# Mutating a minibinder against a Bacteroidota phage protein

The target is a phage protein from Bacteroidota, or possibly one domain of it.

Target sequence: MKSNTKIKLEDAINNAEHYIEQMLLMDDKKLSKHLILFRIQMEMAYKQKNFEAYELLYEYEKQVFTAIIRKDKTLMSMKGKGD

Starting binder sequence: SVKMYGKRFIKRIKRAAKKSKDKELKAILKRLARRLEDVMDDVDDETAELMANLPVEASADLLDNL

Backbone model:
Amino acid sequence: MKSNTKIKLEDAINNAEHYIEQMLLMDDKKLSKHLILFRIQMEMAYKQKNFEAYELLYEYEKQVFTAIIRKDKTLMSMKGKGD
Amino acid sequence: SVKMYGKRFIKRIKRAAKKSKDKELKAILKRLARRLEDVMDDVDDETAELMANLPVEASADLLDNL
Repeated sequence: MKSNTKIKLEDAINNAEHYIEQMLLMDDKKLSKHLILFRIQMEMAYKQKNFEAYELLYEYEKQVFTAIIRKDKTLMSMKGKGD
Repeated sequence: SVKMYGKRFIKRIKRAAKKSKDKELKAILKRLARRLEDVMDDVDDETAELMANLPVEASADLLDNL
């Protein structure tokens, strides 16, 4: 029987691109808040030896980080070519 | 304090920006570090402790509210 955390991890891995594309629509400050909070929770989970939660939070943090980089690259491309 | 984890993460991003040979990525990481510092300044120690101790399921629900 799979734990709820493992079910969510499989969903995150299998649907990562979908979630990243949705994050591209989010406010930049909100994304940055999620990134820092996921990082804090990862460190706490690791310290508490909750490695199942750590794995899930690591996947979420990777998705948010990827989305932030994509958003900034898109914005720089749009501005860099205007003049 | 749990905010120390956030401060360490920001320092690592700044170091990565200094070492980056990719000018675009360097600029992105510098901007990200500034945004993360602003977020850390807005979140007090009590709030950071509450967020750090939320169940993982609640953290995932934050992403679902797009």

All structures and outcomes described here are computed predictions, not laboratory measurements.

## Along the binder's first and second helices

Q: Binder Arg35, in helix 2, hydrogen-bonds to target Ser32 and forms a salt bridge with target Asp72. Binder Ala52, in helix 3, grazes target Ile40, Gln41 and Met44. What do the binder mutations R35Y and A52I do?

A: Predicted binding is greatly reduced, and the mutant cannot be placed reliably on the target. Tyrosine cannot replace arginine's charge, and isoleucine may crowd its neighbours, so either mutation could be responsible.

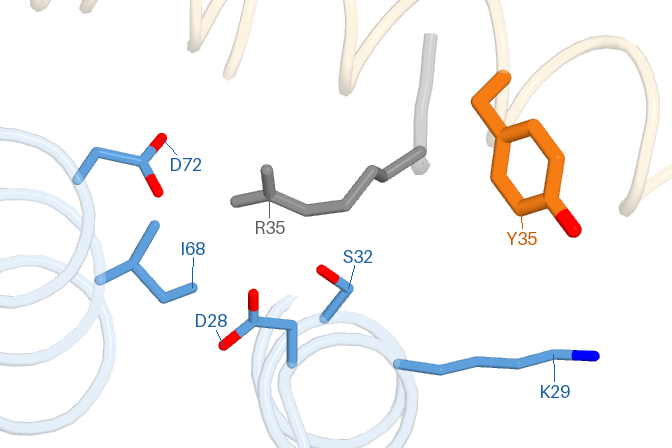
R35Y overlaid on the earlier pose, with the old side chain gray, the new one orange, and target Asp28, Lys29, Ser32, Ile68 and Asp72 blue. Each close-up shows one of several predicted models, with close polar atoms joined by dashes; only those that persist from model to model count as bonds in the text.

Q: Binder Glu24, in helix 2, lies against target Lys73 and Met76. Binder Ser59, in helix 4, touches target Phe38 and hydrogen-bonds to target Gln41. How does E24K with S59A fare?

A: The modelled interaction gets much weaker, with no dependable binding position. The new lysine may repel target Lys73, while alanine lacks serine's hydrogen-bonding hydroxyl.

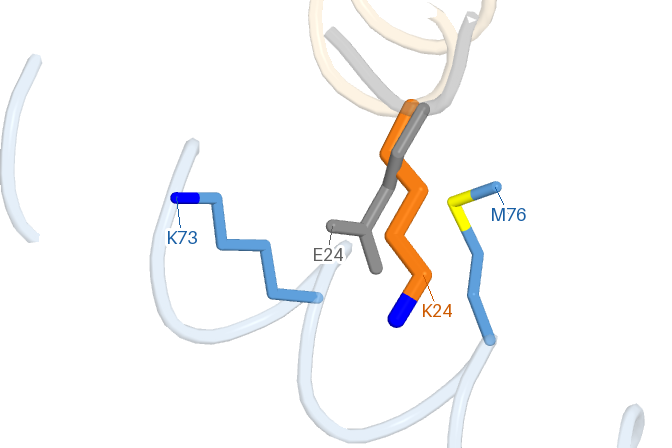
E24K overlaid on the earlier pose, beside target Lys73 and Met76.

Q: Binder Tyr5, in helix 1, rests on target Ile40, Glu43 and Met44, while binder Asn53, in helix 3, brushes target Met44 and Gln48. What follows from Y5H and N53V?

A: Predicted binding is sharply reduced. Histidine keeps target Ile40 and Glu43 but loses Met44, and valine finds no lasting partner. Binder Arg35 also loses its salt bridge. The smaller, more polar ring probably covers this largely nonpolar patch less well.

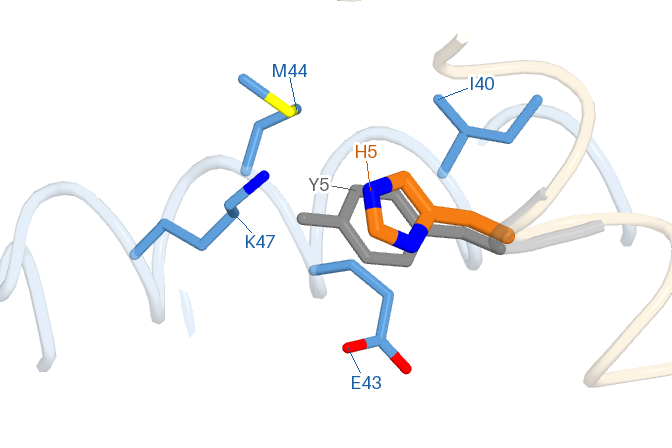
Y5H among target Ile40, Glu43, Met44 and Lys47.

Q: Binder Phe9, in helix 1, sits against target Leu35, Ile36 and Arg39, and binder Glu24 meets target Lys73 and Met76. What happens with F9I and E24I?

A: The modelled interaction becomes far weaker, and the binder's placement is uncertain. Branched isoleucine may substitute poorly for a flat ring, and removing glutamate takes a negative charge away from target Lys73.

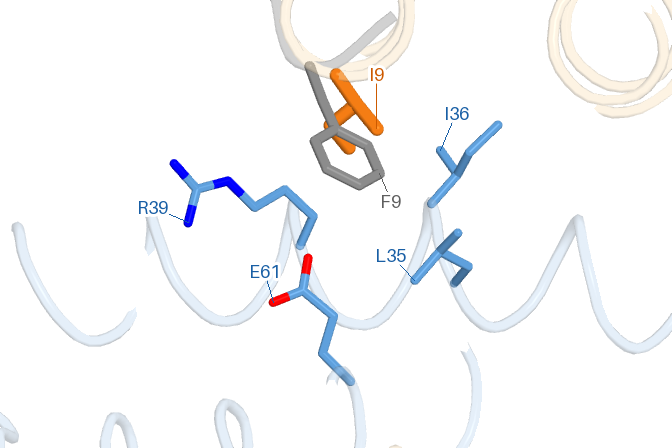
F9I with target Leu35, Ile36, Arg39 and Glu61.

Q: Y5S replaces the binder ring lying on target Ile40, Glu43 and Met44, and N53H replaces the asparagine skimming target Met44 and Gln48. How does this mutant compare?

A: There is a large reduction in predicted binding, and no reliable complex emerges. Serine is probably too short to cover tyrosine's patch, although the new histidine may contribute.

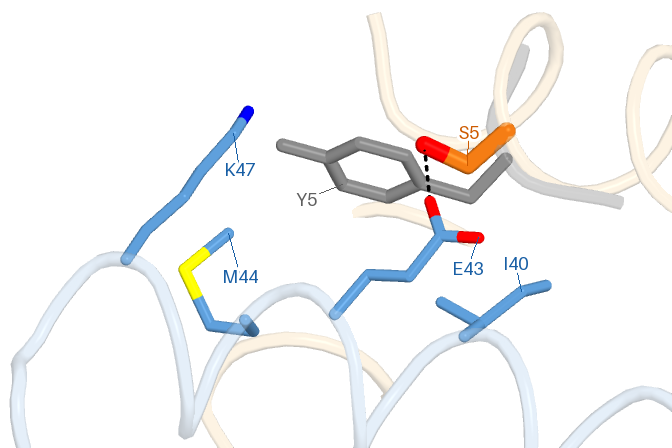
Y5S beside target Ile40, Glu43, Met44 and Lys47.

Q: Binder Tyr5 covers target Ile40, Glu43 and Met44, and binder Arg35 links target Ser32 and Asp72. What if Y5H and R35Y are combined?

A: Predicted binding is greatly reduced, leaving no trustworthy arrangement to inspect. Lost nonpolar coverage and a lost charge pair are plausible causes, but neither mutation is tested alone.

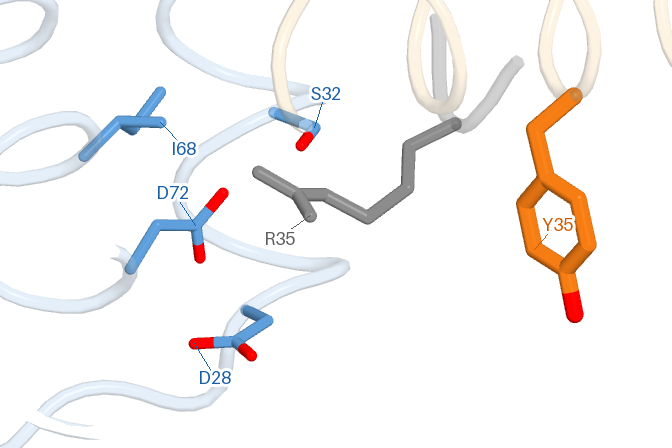
R35Y overlaid on the earlier pose, near target Asp28, Ser32, Ile68 and Asp72.

## The nonpolar core and its borders

Q: In helix 2, binder Leu32 nestles against target Leu35, Phe65 and Ile68, a turn from binder Arg35 and its target partners Ser32 and Asp72. What is the effect of L32K and R35E?

A: The modelled interaction gets much weaker. Lysine retains only target Ile68. Glutamate still hydrogen-bonds to target Ser32, but loses the salt bridge and sits close to target Asp28. A charge in a greasy patch and repulsion between acids probably outweigh a new salt bridge from binder Arg31 to target Asp28.

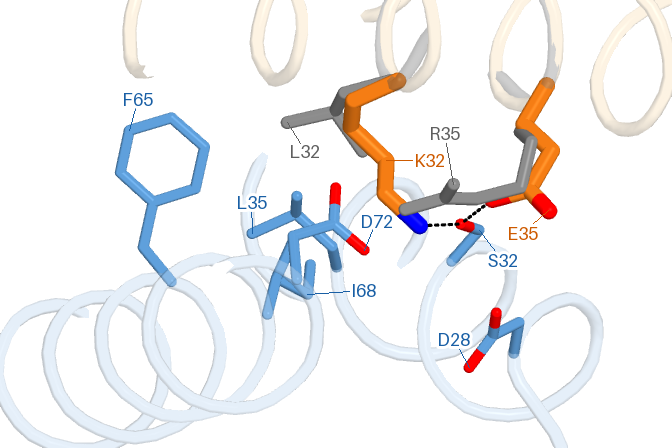
L32K and R35E with target Asp28, Ser32, Leu35, Phe65, Ile68 and Asp72.

Q: Binder Phe9 contacts target Leu35, Ile36 and Arg39, and binder Val39, in helix 2, leans on target Lys33. What do F9W and V39A bring?

A: Predicted binding is reduced. Tryptophan keeps target Leu35 and Arg39 but loses Ile36, while alanine touches target Ser32 and Lys33. Binder Asp42 gains a salt bridge to target Lys33, yet binder Leu32 leaves target Leu35. The larger ring may disturb the neighbouring packing.

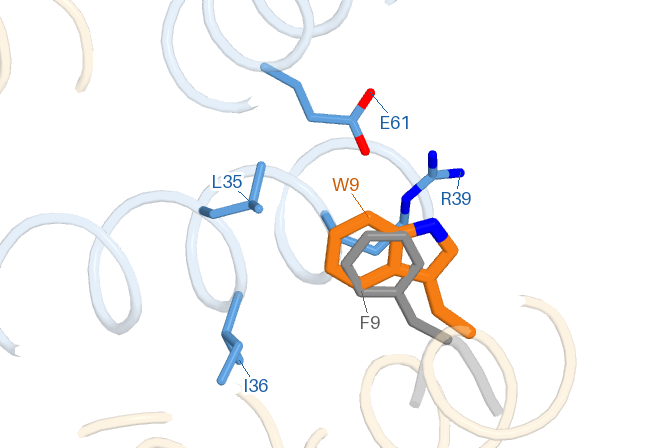
F9W among target Leu35, Ile36, Arg39 and Glu61.

Q: Binder Ile10, in helix 1, touches target Ile36, and binder Asp42, in helix 2, forms a salt bridge with target Lys29. How do I10E and D42G affect the complex?

A: The modelled interaction is far weaker, with no convincing placement. Glutamate brings charge to a nonpolar contact, while glycine removes a charge pair and may loosen the helix. Either could explain the loss.

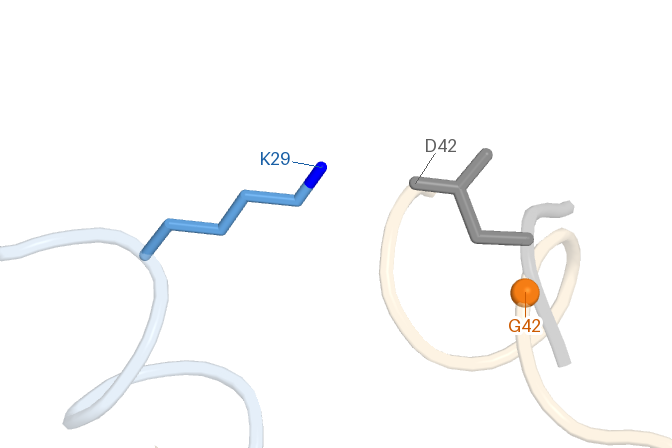
D42G overlaid on the earlier pose, next to target Lys29.

Q: Binder Leu32 reaches target Leu35, Phe65 and Ile68, whereas binder Ala52 only skims target Ile40, Gln41 and Met44. What about L32V with A52Q?

A: This mutant has reduced predicted binding. Valine keeps target Phe65 and Ile68 but misses Leu35, and glutamine makes no consistent contact. Binder Phe9 and Ile13 gain target Phe65, while binder Arg35 loses its hydrogen bond. Valine's chemistry suits the patch, but its reach may be too short.

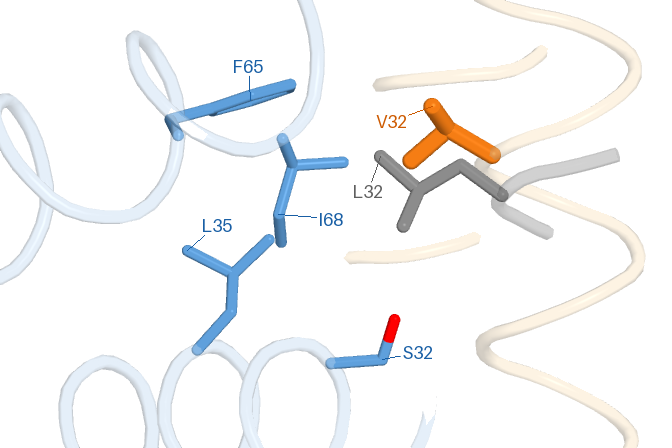
L32V with target Ser32, Leu35, Phe65 and Ile68.

Q: Binder Ile10 meets target Ile36, and Leu66, at the binder's tail, lies on target Met26. What results from I10A and L66A?

A: Predicted binding is sharply reduced, and the binder has no well-defined position. Trimming both side chains probably sacrifices nonpolar packing, at the interface or within the binder. The starting sequence remains the best design so far.

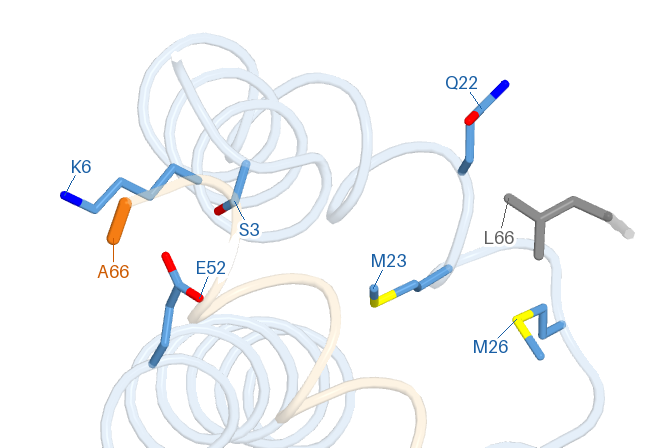
L66A overlaid on the earlier pose, with target residues including Gln22, Met23 and Met26.

## Helix 1 and the helix 4 patch

Q: Binder Arg12, in helix 1, sits near another positive side chain, target Arg39. Binder Leu54, in the loop before helix 4, makes a backbone hydrogen bond to target Gln41. What happens with R12E and L54M?

A: Predicted binding is improved, and both mutations carry forward into the best design so far. Binder Glu12 forms a salt bridge with target Arg39, despite lying near target Glu43. Methionine preserves the backbone bond, and binder Leu29 gains target Phe65. Turning repulsion into attraction is the likeliest explanation, though methionine's share cannot be separated.

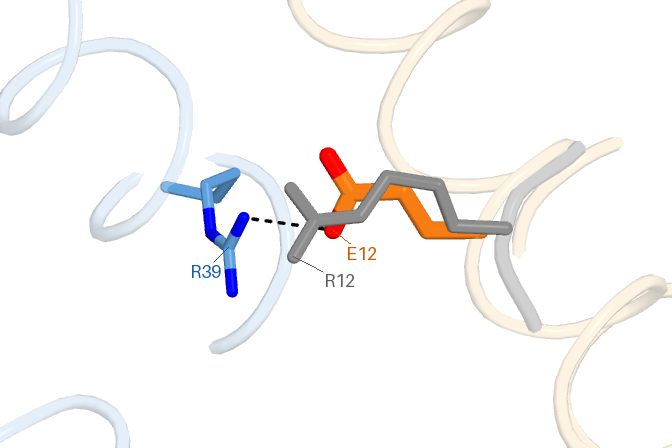
R12E beside target Arg39.

Q: Binder Gly6, in helix 1, just reaches target Ile36 and Ile40, and binder Glu57, in helix 4, lies against target Lys8. How does G6A with E57L fare?

A: The modelled interaction gets much weaker. Alanine touches target Ile40, leucine finds no stable partner, and the binder shifts. Its Ile10 leaves target Ile36 and its Ala60 leaves target Tyr60. Even an added methyl group may wedge close helices apart, and leucine cannot complement a lysine's charge.

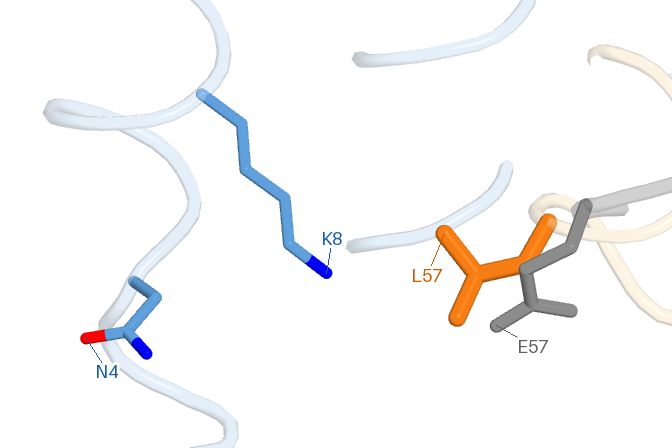
E57L with target Asn4 and Lys8.

Q: Binder Met40, in helix 2, contacts target Ile36. Binder Leu63, in helix 4, has no persistent target contact in the best design so far. What do M40L and L63V do?

A: The modelled interaction gets stronger, so both mutations join R12E and L54M. Binder Leu40 keeps target Ile36, and binder Val63 settles against target Tyr19 and Tyr60. Binder Leu36 regains target Leu35, although other contacts go, including binder Met54's backbone bond. The compact side chains may seat the helices better, but neither can be credited alone.

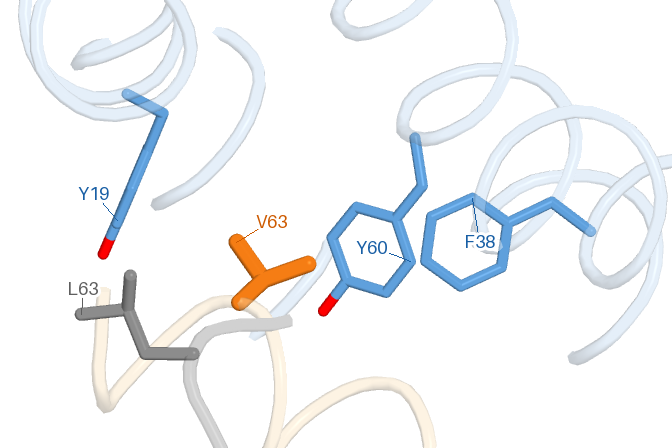
L63V with target Tyr19, Phe38 and Tyr60, the old binder overlaid on the new pose.

Q: Binder Val2, in helix 1, now only brushes target Ile40 and Met44, and binder Leu25, in helix 2, grazes target Ile69. What comes of V2F and L25A?

A: Predicted binding is greatly reduced. Phenylalanine reaches target Met44 as binder Tyr5 loses it, and binder Glu24 and Ile28 lose target Met76. The rings may compete for one surface, and the removed leucine may have supported the binder's fold.

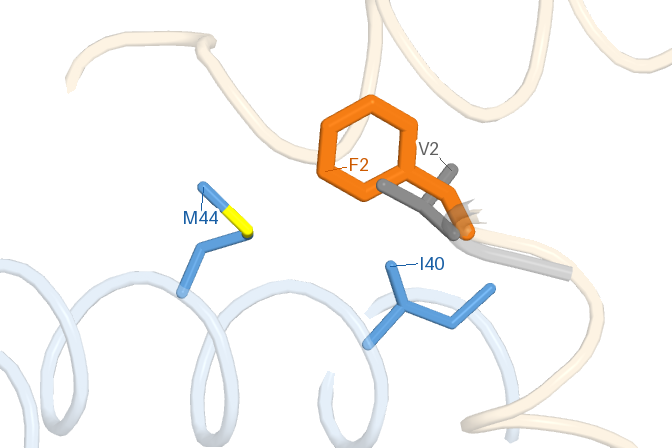
V2F near target Ile40 and Met44.

Q: Binder Tyr5 still covers target Ile40, Glu43 and Met44, and binder Asp42 pairs with target Lys29. How do Y5P and D42E compare?

A: They give a far weaker modelled interaction. Glutamate preserves the salt bridge to target Lys29, but proline touches only target Glu43, and binder Glu12 parts from target Arg39. Proline probably distorts helix 1 as well as removing the aromatic surface.

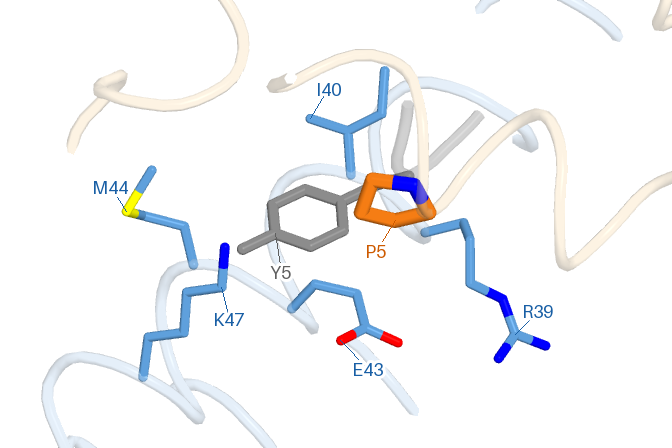
Y5P among target Arg39, Ile40, Glu43, Met44 and Lys47.

## The nonpolar faces of helices 2 and 4

Q: Binder Ala52 lightly touches target Ile40, Gln41 and Met44, and binder Val56, in helix 4, sits on target Ala53, Leu56 and Leu57. What is the effect of A52T and V56D?

A: Predicted binding is reduced. Threonine holds no regular contact, while aspartate leaves the nonpolar patch and hydrogen-bonds to target Thr5. Binder Asp42 also loses its salt bridge. The new polar bond probably cannot repay the lost packing.

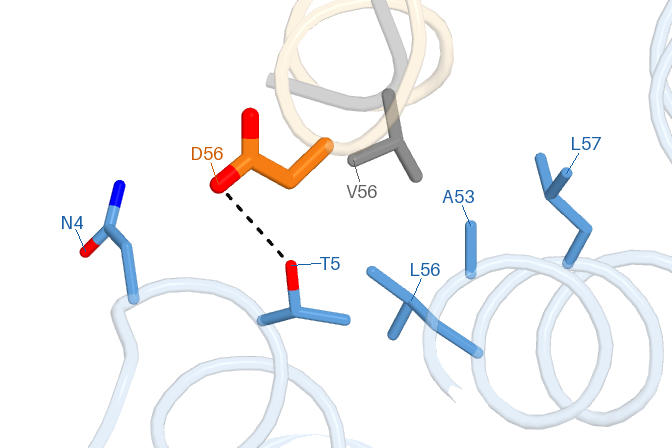
V56D with target Asn4, Thr5, Ala53, Leu56 and Leu57.

Q: Binder Leu36, in helix 2, presses against target Ser32, Leu35 and Ile36, while binder Glu57 now only grazes target Asn4. What follows from L36N and E57K?

A: The modelled interaction becomes much weaker. Asparagine hardly engages leucine's former partners, and lysine merely skims target His34, Phe38 and Tyr60. Binder Met51 loses target Leu37 and Gln41. A polar amide probably suits the core poorly, and the charge reversal may add to the cost.

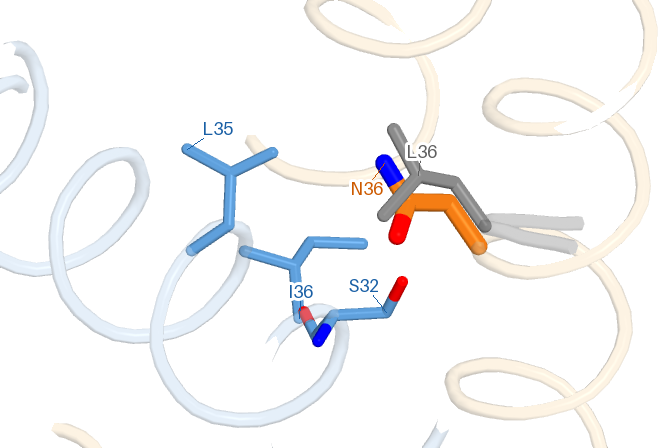
L36N beside target Ser32, Leu35 and Ile36.

Q: Binder Ile13, in helix 1, brushes target Phe65, and binder Leu32 fits against target Leu35, Phe65 and Ile68. What happens with I13Y and L32Y?

A: Predicted binding is sharply reduced, and no reliable placement is found. Bulky rings with polar tips may overfill the space around target Phe65.

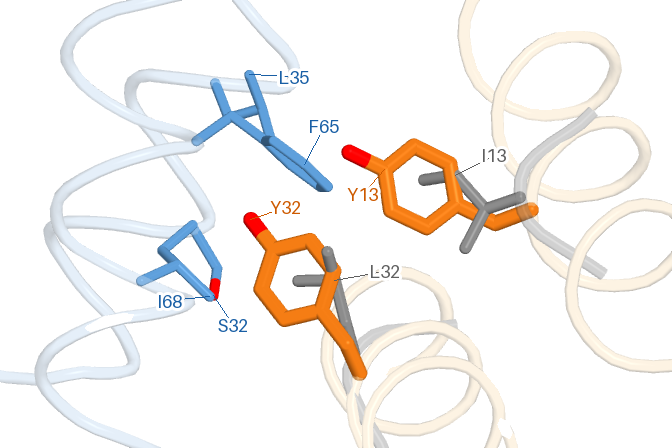
L32Y and I13Y with target Ser32, Leu35, Phe65 and Ile68.

## The whole interface

The best design overall carries R12E, M40L, L54M and L63V. Its predicted binding is greatly improved over the start, and its interface is modelled with confidence.

Final binder sequence: SVKMYGKRFIKEIKRAAKKSKDKELKAILKRLARRLEDVLDDVDDETAELMANMPVEASADLVDNL

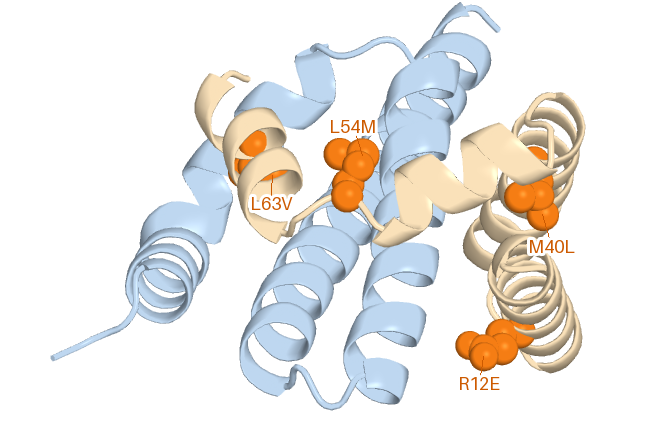
The final complex, with the target pale blue, the binder pale orange and the side chains of R12E, M40L, L54M and L63V as orange spheres.

Because the mutations come in pairs, preferences at single positions are inferences. The predictions favor a nonpolar core, with binder Phe9, Ile10, Leu32, Leu36 and Leu40 covering target Leu35, Ile36, Phe65 and Ile68. Beside it, they favor tyrosine at binder position 5, over target Ile40 and Met44. Helix 4 appears to suit compact nonpolar side chains: binder Val56 against target Ala53, Leu56 and Leu57, and binder Val63 against target Tyr19 and Tyr60.

Around these patches, the predictions favor complementary polar groups. Binder Glu12 pairs with target Arg39, binder Arg31 with target Asp72, and binder Asp42 with target Lys29. Binder Arg35 and Ser59 supply hydrogen bonds to target Ser32 and Gln41, respectively.

The predictions argue against charged or polar side chains in the nonpolar patches, proline in helix 1, and smaller residues at binder positions 5 and 10. At binder positions 9 and 32, both larger and smaller replacements accompany weaker modelled binding, so fit seems to matter as much as nonpolar character.